Substitutions in a minibinder against VirK

The target was the VirK protein from Legionellaceae.

Target sequence: MYQPINKLFFYFLASISAPVFASEFAPIEINLDPNKPVILANTNKQIISMLCEVHAVSSAKNSISIQIVSGKGKFNGTTFKQGDYLVWTLTNMQQIPVVADPGTKAQVTDLGTHAVKALCY

Starting binder sequence: SVHMSPESERLYRELMRLFNSIEDEDIKARAYAGILRVLAEDAERVMDKEGLIKLSRSEMMEIFQKNLPELIEVAKEFLEEDEEERRRRGQ

A model of the two together, with the target as the first chain:
Amino acid sequence: MYQPINKLFFYFLASISAPVFASEFAPIEINLDPNKPVILANTNKQIISMLCEVHAVSSAKNSISIQIVSGKGKFNGTTFKQGDYLVWTLTNMQQIPVVADPGTKAQVTDLGTHAVKALCY
Amino acid sequence: SVHMSPESERLYRELMRLFNSIEDEDIKARAYAGILRVLAEDAERVMDKEGLIKLSRSEMMEIFQKNLPELIEVAKEFLEEDEEERRRRGQ
């Protein structure tokens, strides 16, 4: 049983204007600029399963916030579902398996000071 | 199992009022990221081998409620920046 107010509470920033990057078939390039949220969505009718290689400019610690708006899947082997919140401290050239069911939507924010690029196959 | 306390609900509404008052979309995005940064710093616990922390909705709610006063201060700072930018552009 869902609680709509509590969903809005956890998604209170979902009303901000964020560019929406609907998933296409691989290969995909995802660019994250510091402090600029983006929405990544599996708009396909099939499960997306990709291996993403992360490119960061600096060896400095760079945290990525991932708010699961809808759907479910796996991020680097960790299952996630609607309402989950992930904080990921990336390593340059890290390879991350990502699985996202149809309808999965995540709001992703680069919390660091440098841009991050993910190349997903 | 318990909903937000009346005090936490008031603080949440104040946060949302301040945040939604920010007009410049770039400033609003930075405010959002600033709020997330406060939450992420408090949420850091035991990281797995890949540097990943997962929080359930209820765990995130607890961290969010705990930090509402600080989040309000973050929103105020960015709203002040937004208001200053509007004055600058209005001149």

Every structure and binding outcome here is a prediction, with no experimental measurement behind it.

Step 1. Predicted affinity after A29S+R57E stood above that of the starting design. At the start of binder helix 3, Arg57 had rested against target Gly83; Glu57 kept that contact and also reached Asn6. Binder Ser29, like the alanine before it, only grazed target Asn35 and Pro37. The visible change was at position 57, though neither substitution was tested alone. This variant became the parent.

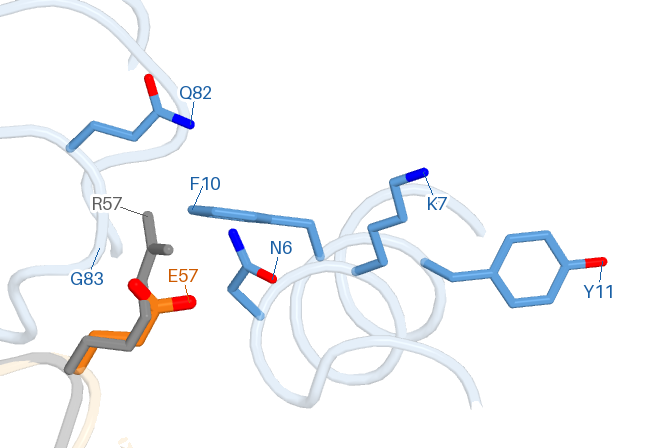
R57E near target Asn6, Lys7 and Gly83, with the old side chain in gray, the new one in orange and target residues in blue. The close-ups each come from a single predicted structure, whose polar contacts are dashed; the text counts only contacts that most of the models share.

Step 2. Following R37F+M61Y, the modelled complex showed severely impaired binding. In the parent, binder Arg37 on helix 2 hydrogen-bonded to target Asn35 and the Leu111 backbone, while Met61 on helix 3 touched target Ile5. The variant could not be placed reliably and was dropped. Phenylalanine cannot donate arginine's side-chain hydrogen bonds, a plausible cause, although the bulkier Tyr61 may have contributed.

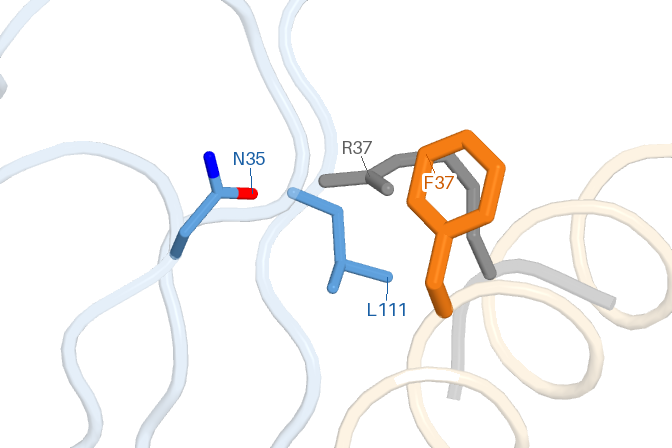
R37F laid onto the parent's pose, beside target Asn35 and Leu111.

Step 3. Checked L36A+E44L in silico; it looked like a major downgrade. Binder Leu36 had packed against target Thr109 and Leu111, whereas Glu44, further along helix 2, had only brushed the target. No dependable binding mode emerged, and the parent stayed. Trimming leucine to alanine probably removed important nonpolar packing.

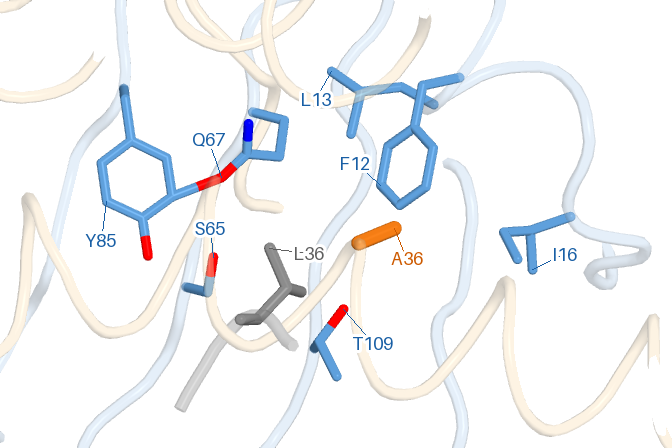
L36A superimposed on the parent's pose, with target residues including Leu13, Tyr85 and Thr109.

Step 4. In our computational screen, Y12I+L15Y was predicted to leave binding about unchanged. On binder helix 1, Tyr12 had skimmed target Leu8 and Phe9, and Leu15 had lacked a steady partner. Ile12 now met target Ile5 and Tyr15 met target Phe12, while binder Met61 lost its hold on Ile5. The rearranged hydrophobic contacts brought no net benefit, and the pair was not kept.

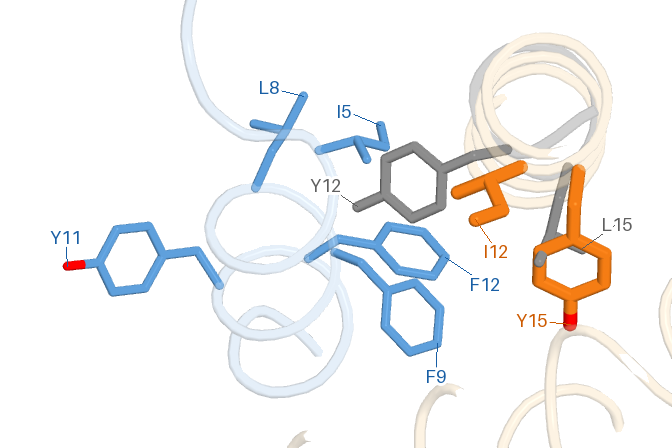
Y12I+L15Y with target Ile5, Leu8, Phe9 and Phe12.

Step 5. Computed affinity after E44Q+M47K stood above that of the parent. Where binder Glu44 had made only glancing contact, Gln44 hydrogen-bonded to target Ser63 and Thr89 and lay against Val87. An amide can both donate and accept hydrogen bonds, and is easier to bury beside valine than a carboxylate, which may explain the gain. Binder position 47 had no steady contact before or after, but nearby Glu50 gained a salt bridge to target Lys61. Both substitutions were carried forward.

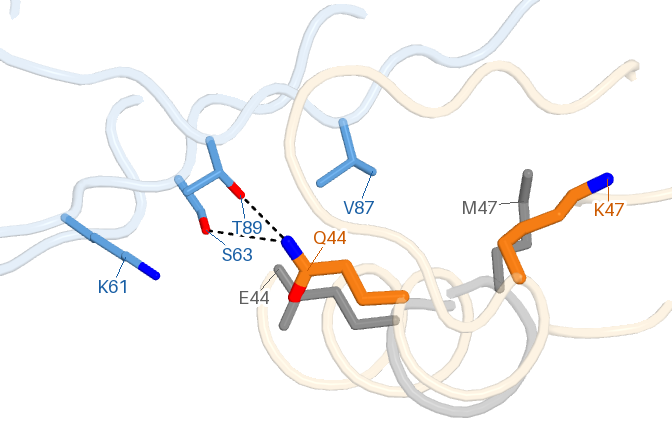
E44Q+M47K with target Lys61, Ser63, Val87 and Thr89.

Step 6. Following L36N+K54E, predicted binding was greatly impaired. Asparagine put a polar group where binder Leu36 had met target Thr109 and Leu111. On the binder strand, Lys54 had lain across target Thr78, Asp84 and Leu86 and hydrogen-bonded to the Thr79 backbone; glutamate would lose that donor and might repel Asp84. Either change could explain why no reliable pose was found. The parent was retained.

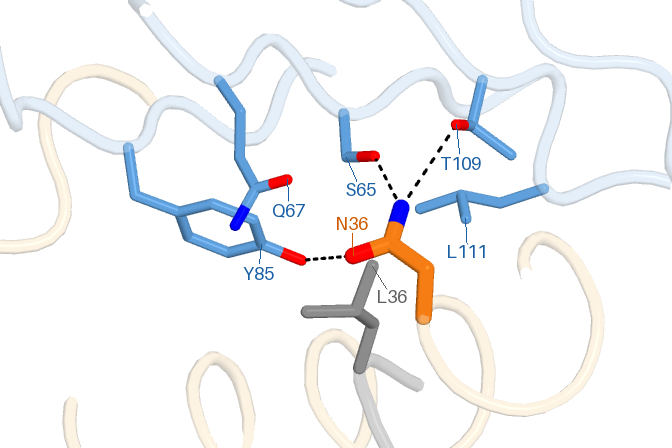
L36N with target Tyr85, Thr109 and Leu111.

Step 7. Checked S56A+M61L in silico; it looked like a steep downgrade and was discarded. Binder Ser56, in the loop before helix 3, had lightly touched target Gly83 and Asp84, and Met61 had contacted target Ile5. These modest contacts did not explain why the variant lacked a trustworthy pose. Serine often caps the start of a helix, so the damage may have been internal.

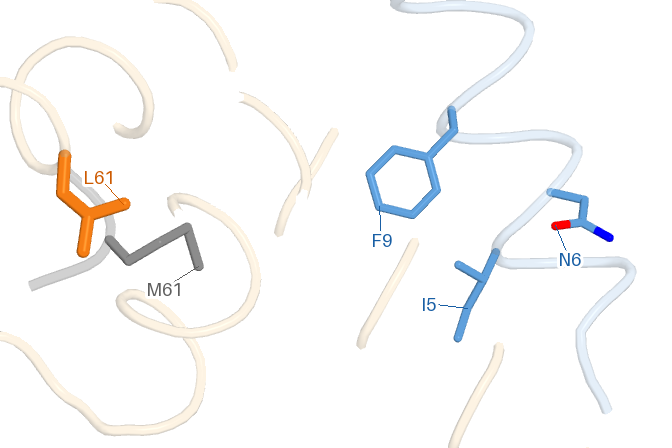
M61L near target Ile5, Asn6 and Phe9.

Step 8. In our screen, Y32F+I53E was predicted to weaken binding sharply. Binder Phe32 sat among target Phe12, Leu13, Ile16 and Pro37 but lacked tyrosine's hydrogen bond to Gln107. Binder Glu53 kept the backbone pairing with target Val87, yet brought a charge beside it and is a poorer strand former than isoleucine. Binder Gln44, Glu50 and Leu55 also lost contacts, suggesting a disturbance around the strand. Neither substitution was kept.

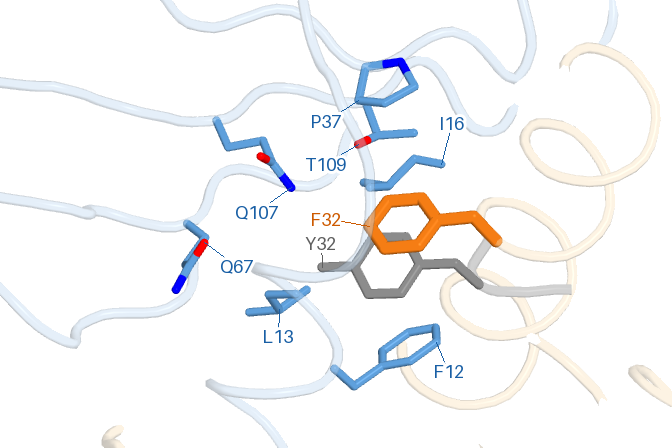
Y32F among target Phe12, Leu13, Ile16, Pro37 and Gln107.

Step 9. Predicted affinity after S29V+Q44E stood far below that of the parent. In the parent, binder Ser29 hydrogen-bonded to the target Asn35 backbone, which valine's side chain cannot do. Binder Glu44 still bonded to target Thr89 but lost Ser63 and Val87. Together with step 5, this suggested that a neutral residue suited position 44 better, though Val29 may have shared the blame. The parent stayed.

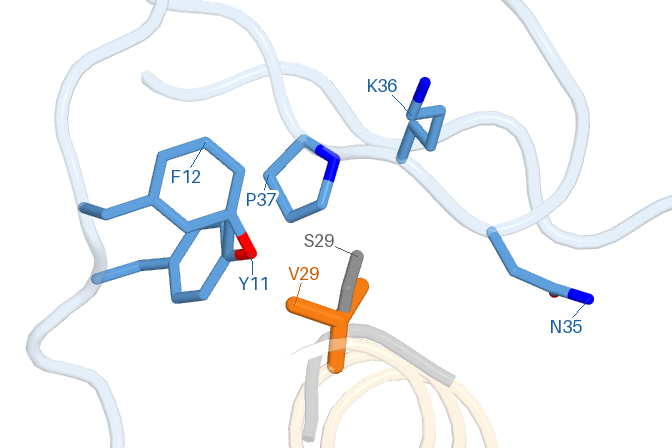
S29V beside target Asn35, Lys36 and Pro37.

Step 10. Following E50I+L55P, the modelled complex showed much poorer binding. Binder Glu50 had formed a salt bridge with target Lys61, and Leu55 had met target Tyr85 through both backbone and side chain. Proline has no backbone NH and fits strands badly, so it probably disrupted the pairing, while isoleucine removed the charge. The variant had no convincing placement and was dropped.

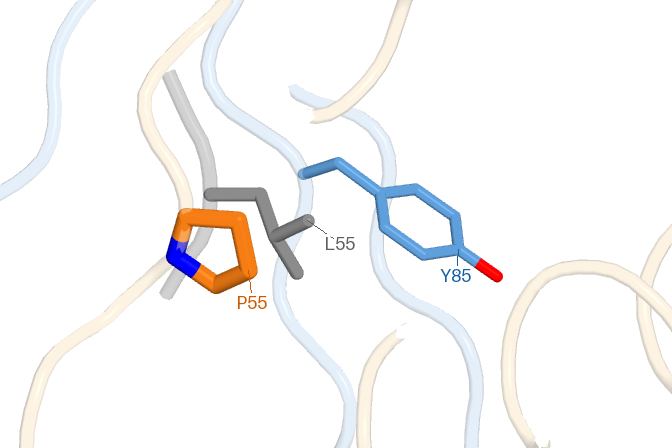
L55P laid onto the parent's pose, next to target Tyr85.

Step 11. Checked D48G+Q65I in silico; it looked like an upgrade. Neither binder position touched the target steadily, before or after. Elsewhere, binder Ile53 gained packing on target Val87 and Met61 on target Asn6 and Leu8, while the bonds to target Ser63 and Lys61 disappeared. The effect was presumably indirect: glycine may have eased the loop leading into the strand, or isoleucine may have settled helix 3. This variant became the parent.

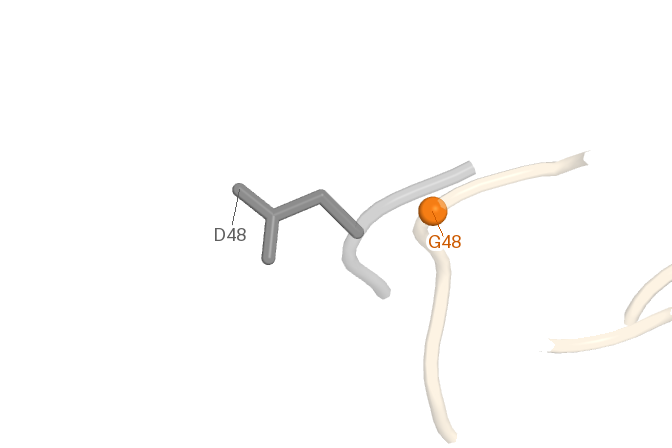
D48G, with no target residue close enough to be drawn.

Step 12. In our screen, Q44Y+E57N was predicted to leave binding much the same. Binder Tyr44 preserved glutamine's contacts with target Val87 and Thr89 and added hydrogen bonds to their backbones. Binder Glu57 had by now formed a salt bridge with target Lys7 and a backbone bond with Gly83; Asn57 traded these for a bond to the target Asn6 backbone. Gains and losses may have cancelled, and the parent was kept.

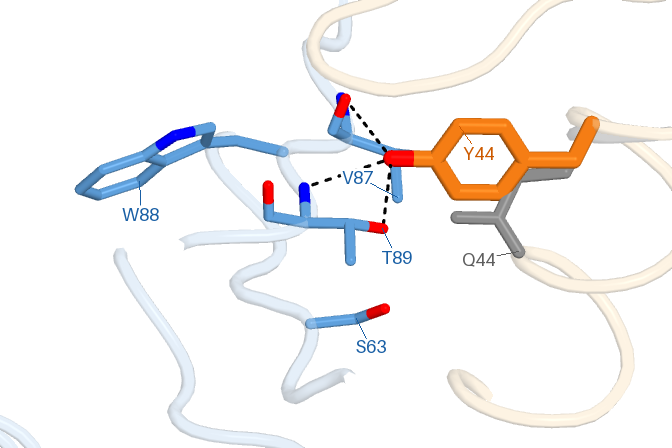
Q44Y with target Ser63, Val87, Trp88 and Thr89.

Step 13. Computed affinity after D26A+Y32L stood far below that of the parent. Binder Tyr32 had spanned target Phe12, Leu13, Ile16 and Pro37 and bonded to Gln107; leucine reached only Leu13. Since binder Asp26 had merely grazed target Lys36, losing the broad aromatic ring was the likelier cause. The pair was discarded.

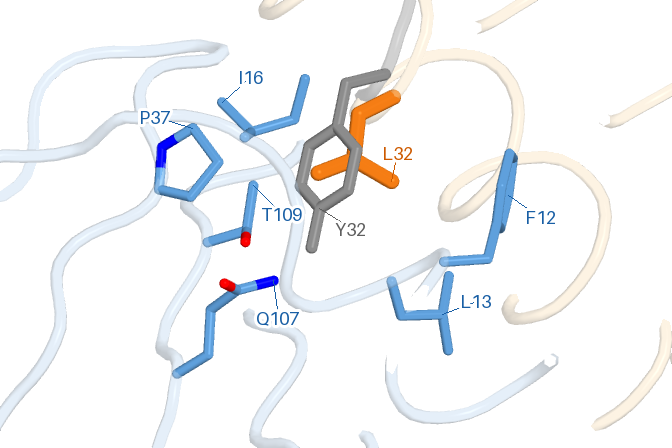
Y32L among target Phe12, Leu13, Ile16 and Pro37.

Step 14. Following D26E+L36R, predicted binding was heavily impaired. Binder Arg36 hydrogen-bonded to target Gln67, Gln107 and the Leu13 backbone, but gave up leucine's packing on Phe9 and Leu111. The new bonds probably did not repay the cost of burying a charge. Binder Glu26 made no lasting contact. The parent remained.

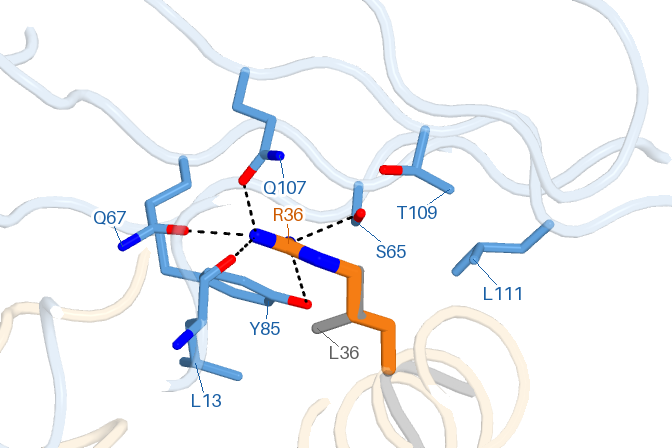
L36R with target Leu13, Gln67, Gln107, Thr109 and Leu111.

Step 15. Checked L39E+E57W in silico; it looked like a downgrade. Binder Glu39 still touched target Phe9, but set a carboxylate against a ring that leucine had covered. Binder Trp57 leaned on target Asn6 and lost the links to Lys7 and Gly83. Asn57 had lost those without a net penalty, so suspicion fell more on Glu39. Neither substitution was kept.

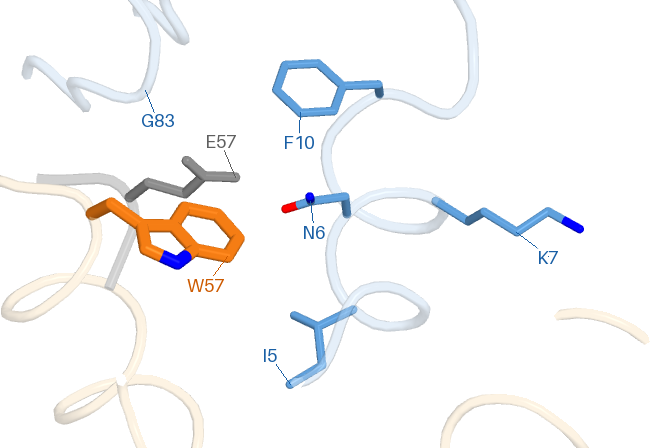
E57W near target Asn6, Lys7, Phe10 and Gly83.

Step 16. In our screen, I53Q+M60R was predicted to weaken binding greatly. Binder Gln53 held the backbone pairing with target Val87 but lost isoleucine's packing there. Binder Arg60 lay against target Phe9 and Tyr85, as methionine had, and added a bond to the Gly83 backbone. Both substitutions put polar groups into hydrophobic contacts, and either could have been costly. The parent stayed.

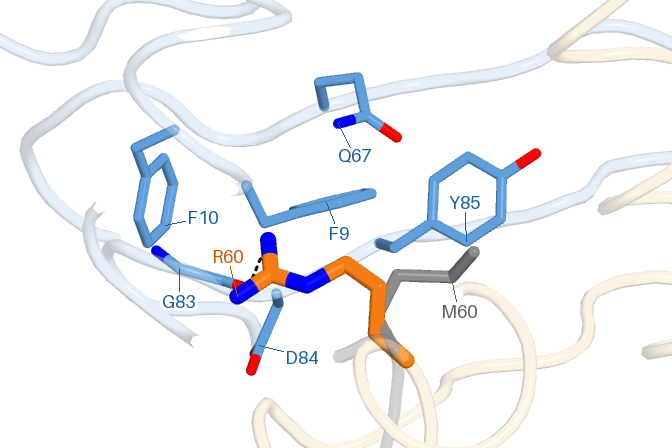
M60R with target Phe9, Gly83 and Tyr85.

Step 17. Predicted affinity after F19Y+F64W stood roughly level with that of the parent. Binder Tyr19 stayed on target Phe12 and exchanged Ser15 for Leu13. Binder Trp64 kept target Phe9 and Phe12 but lost Leu8. This face of the target helix appeared to accept larger aromatics without rewarding them, and the pair was not adopted.

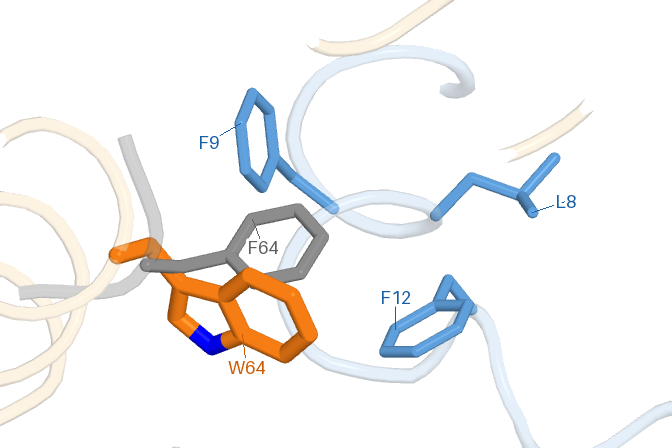
F64W against target Leu8, Phe9 and Phe12.

Step 18. Following Y32F+E57M, the modelled complex showed essentially unchanged binding. Binder Phe32 kept the ring's packing without the bond to target Gln107. Binder Met57 lost the salt bridge to target Lys7 and rested on Phe10 and Gly83. The Tyr32 hydroxyl therefore seemed dispensable, which pointed to I53E as the main problem in step 8, although that was a different background. The parent was retained.

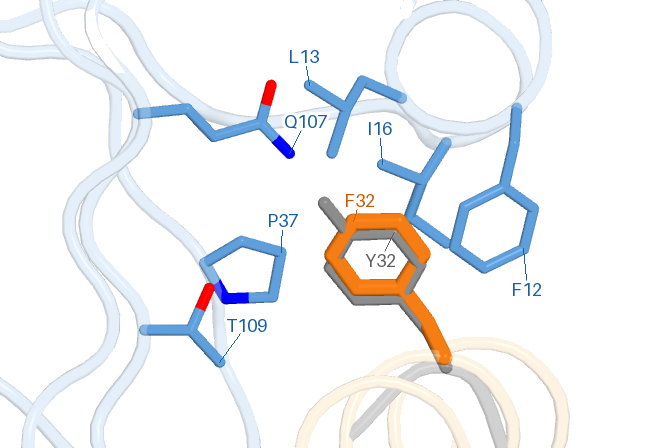
Y32F with target Phe12, Leu13, Ile16, Pro37 and Gln107.

Step 19. Checked S29H+L55W in silico; it looked like a large downgrade and was dropped. Binder His29 pressed on target Pro37, which serine had only skimmed. Binder Trp55 kept the backbone bond to target Tyr85 and added packing on Tyr85 and Val87, but binder Gln44 lost target Val87 and Thr89, and Leu36 lost target Phe9. The extra bulk may have shifted helix 2 out of its seat.

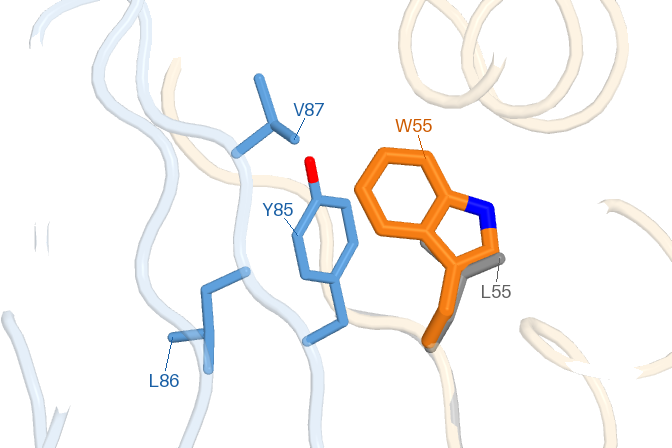
L55W beside target Tyr85, Leu86 and Val87.

The best design was the parent made in step 11, carrying A29S+E44Q+M47K+D48G+R57E+Q65I. It was predicted to bind far better than the starting design, and its interface was modelled with confidence.

Final binder sequence: SVHMSPESERLYRELMRLFNSIEDEDIKSRAYAGILRVLAEDAQRVKGKEGLIKLSESEMMEIFIKNLPELIEVAKEFLEEDEEERRRRGQ

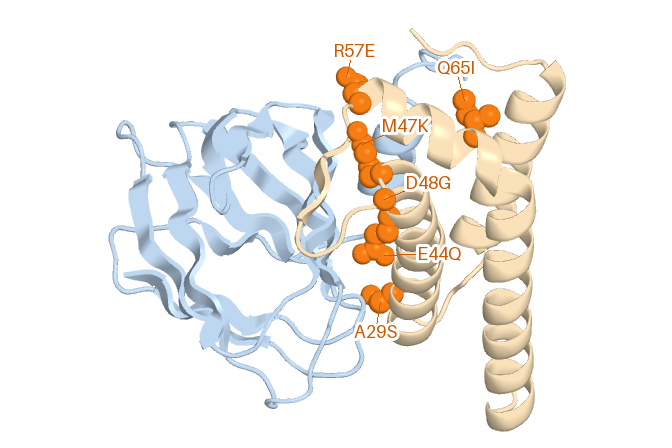
The final complex, with the target in pale blue, the binder in pale orange and side chains that differ from the start as orange spheres.

The predictions favored a binder that paired a short strand with the target's sheet and covered the target's helix with hydrophobic side chains. Binder Gly51, Ile53 and Leu55 made backbone bonds to target Thr89, Val87 and Tyr85, with binder Leu52 and Lys54 packing alongside. On helix 2, the models preferred an aromatic ring at position 32 and leucine at 36, and the best design kept Arg37 as a donor to target Asn35 and Leu111. Binder Phe19, Leu39, Met60 and Phe64 covered target Phe9 and Phe12. Position 44 did best with a neutral hydrogen-bonding residue and position 29 with a small serine, while position 57 appeared to accept several chemistries.

The predictions disfavored small, polar or charged residues at binder position 36, loss of the ring at 32, polar residues at 53, charges at 39 or 60, and proline or tryptophan at 55. Variants replacing Arg37, Lys54 or Met61 also fared badly, and new hydrogen bonds did not rescue variants that lost hydrophobic packing. Because substitutions were always made in pairs, each of these single-position preferences remains an inference.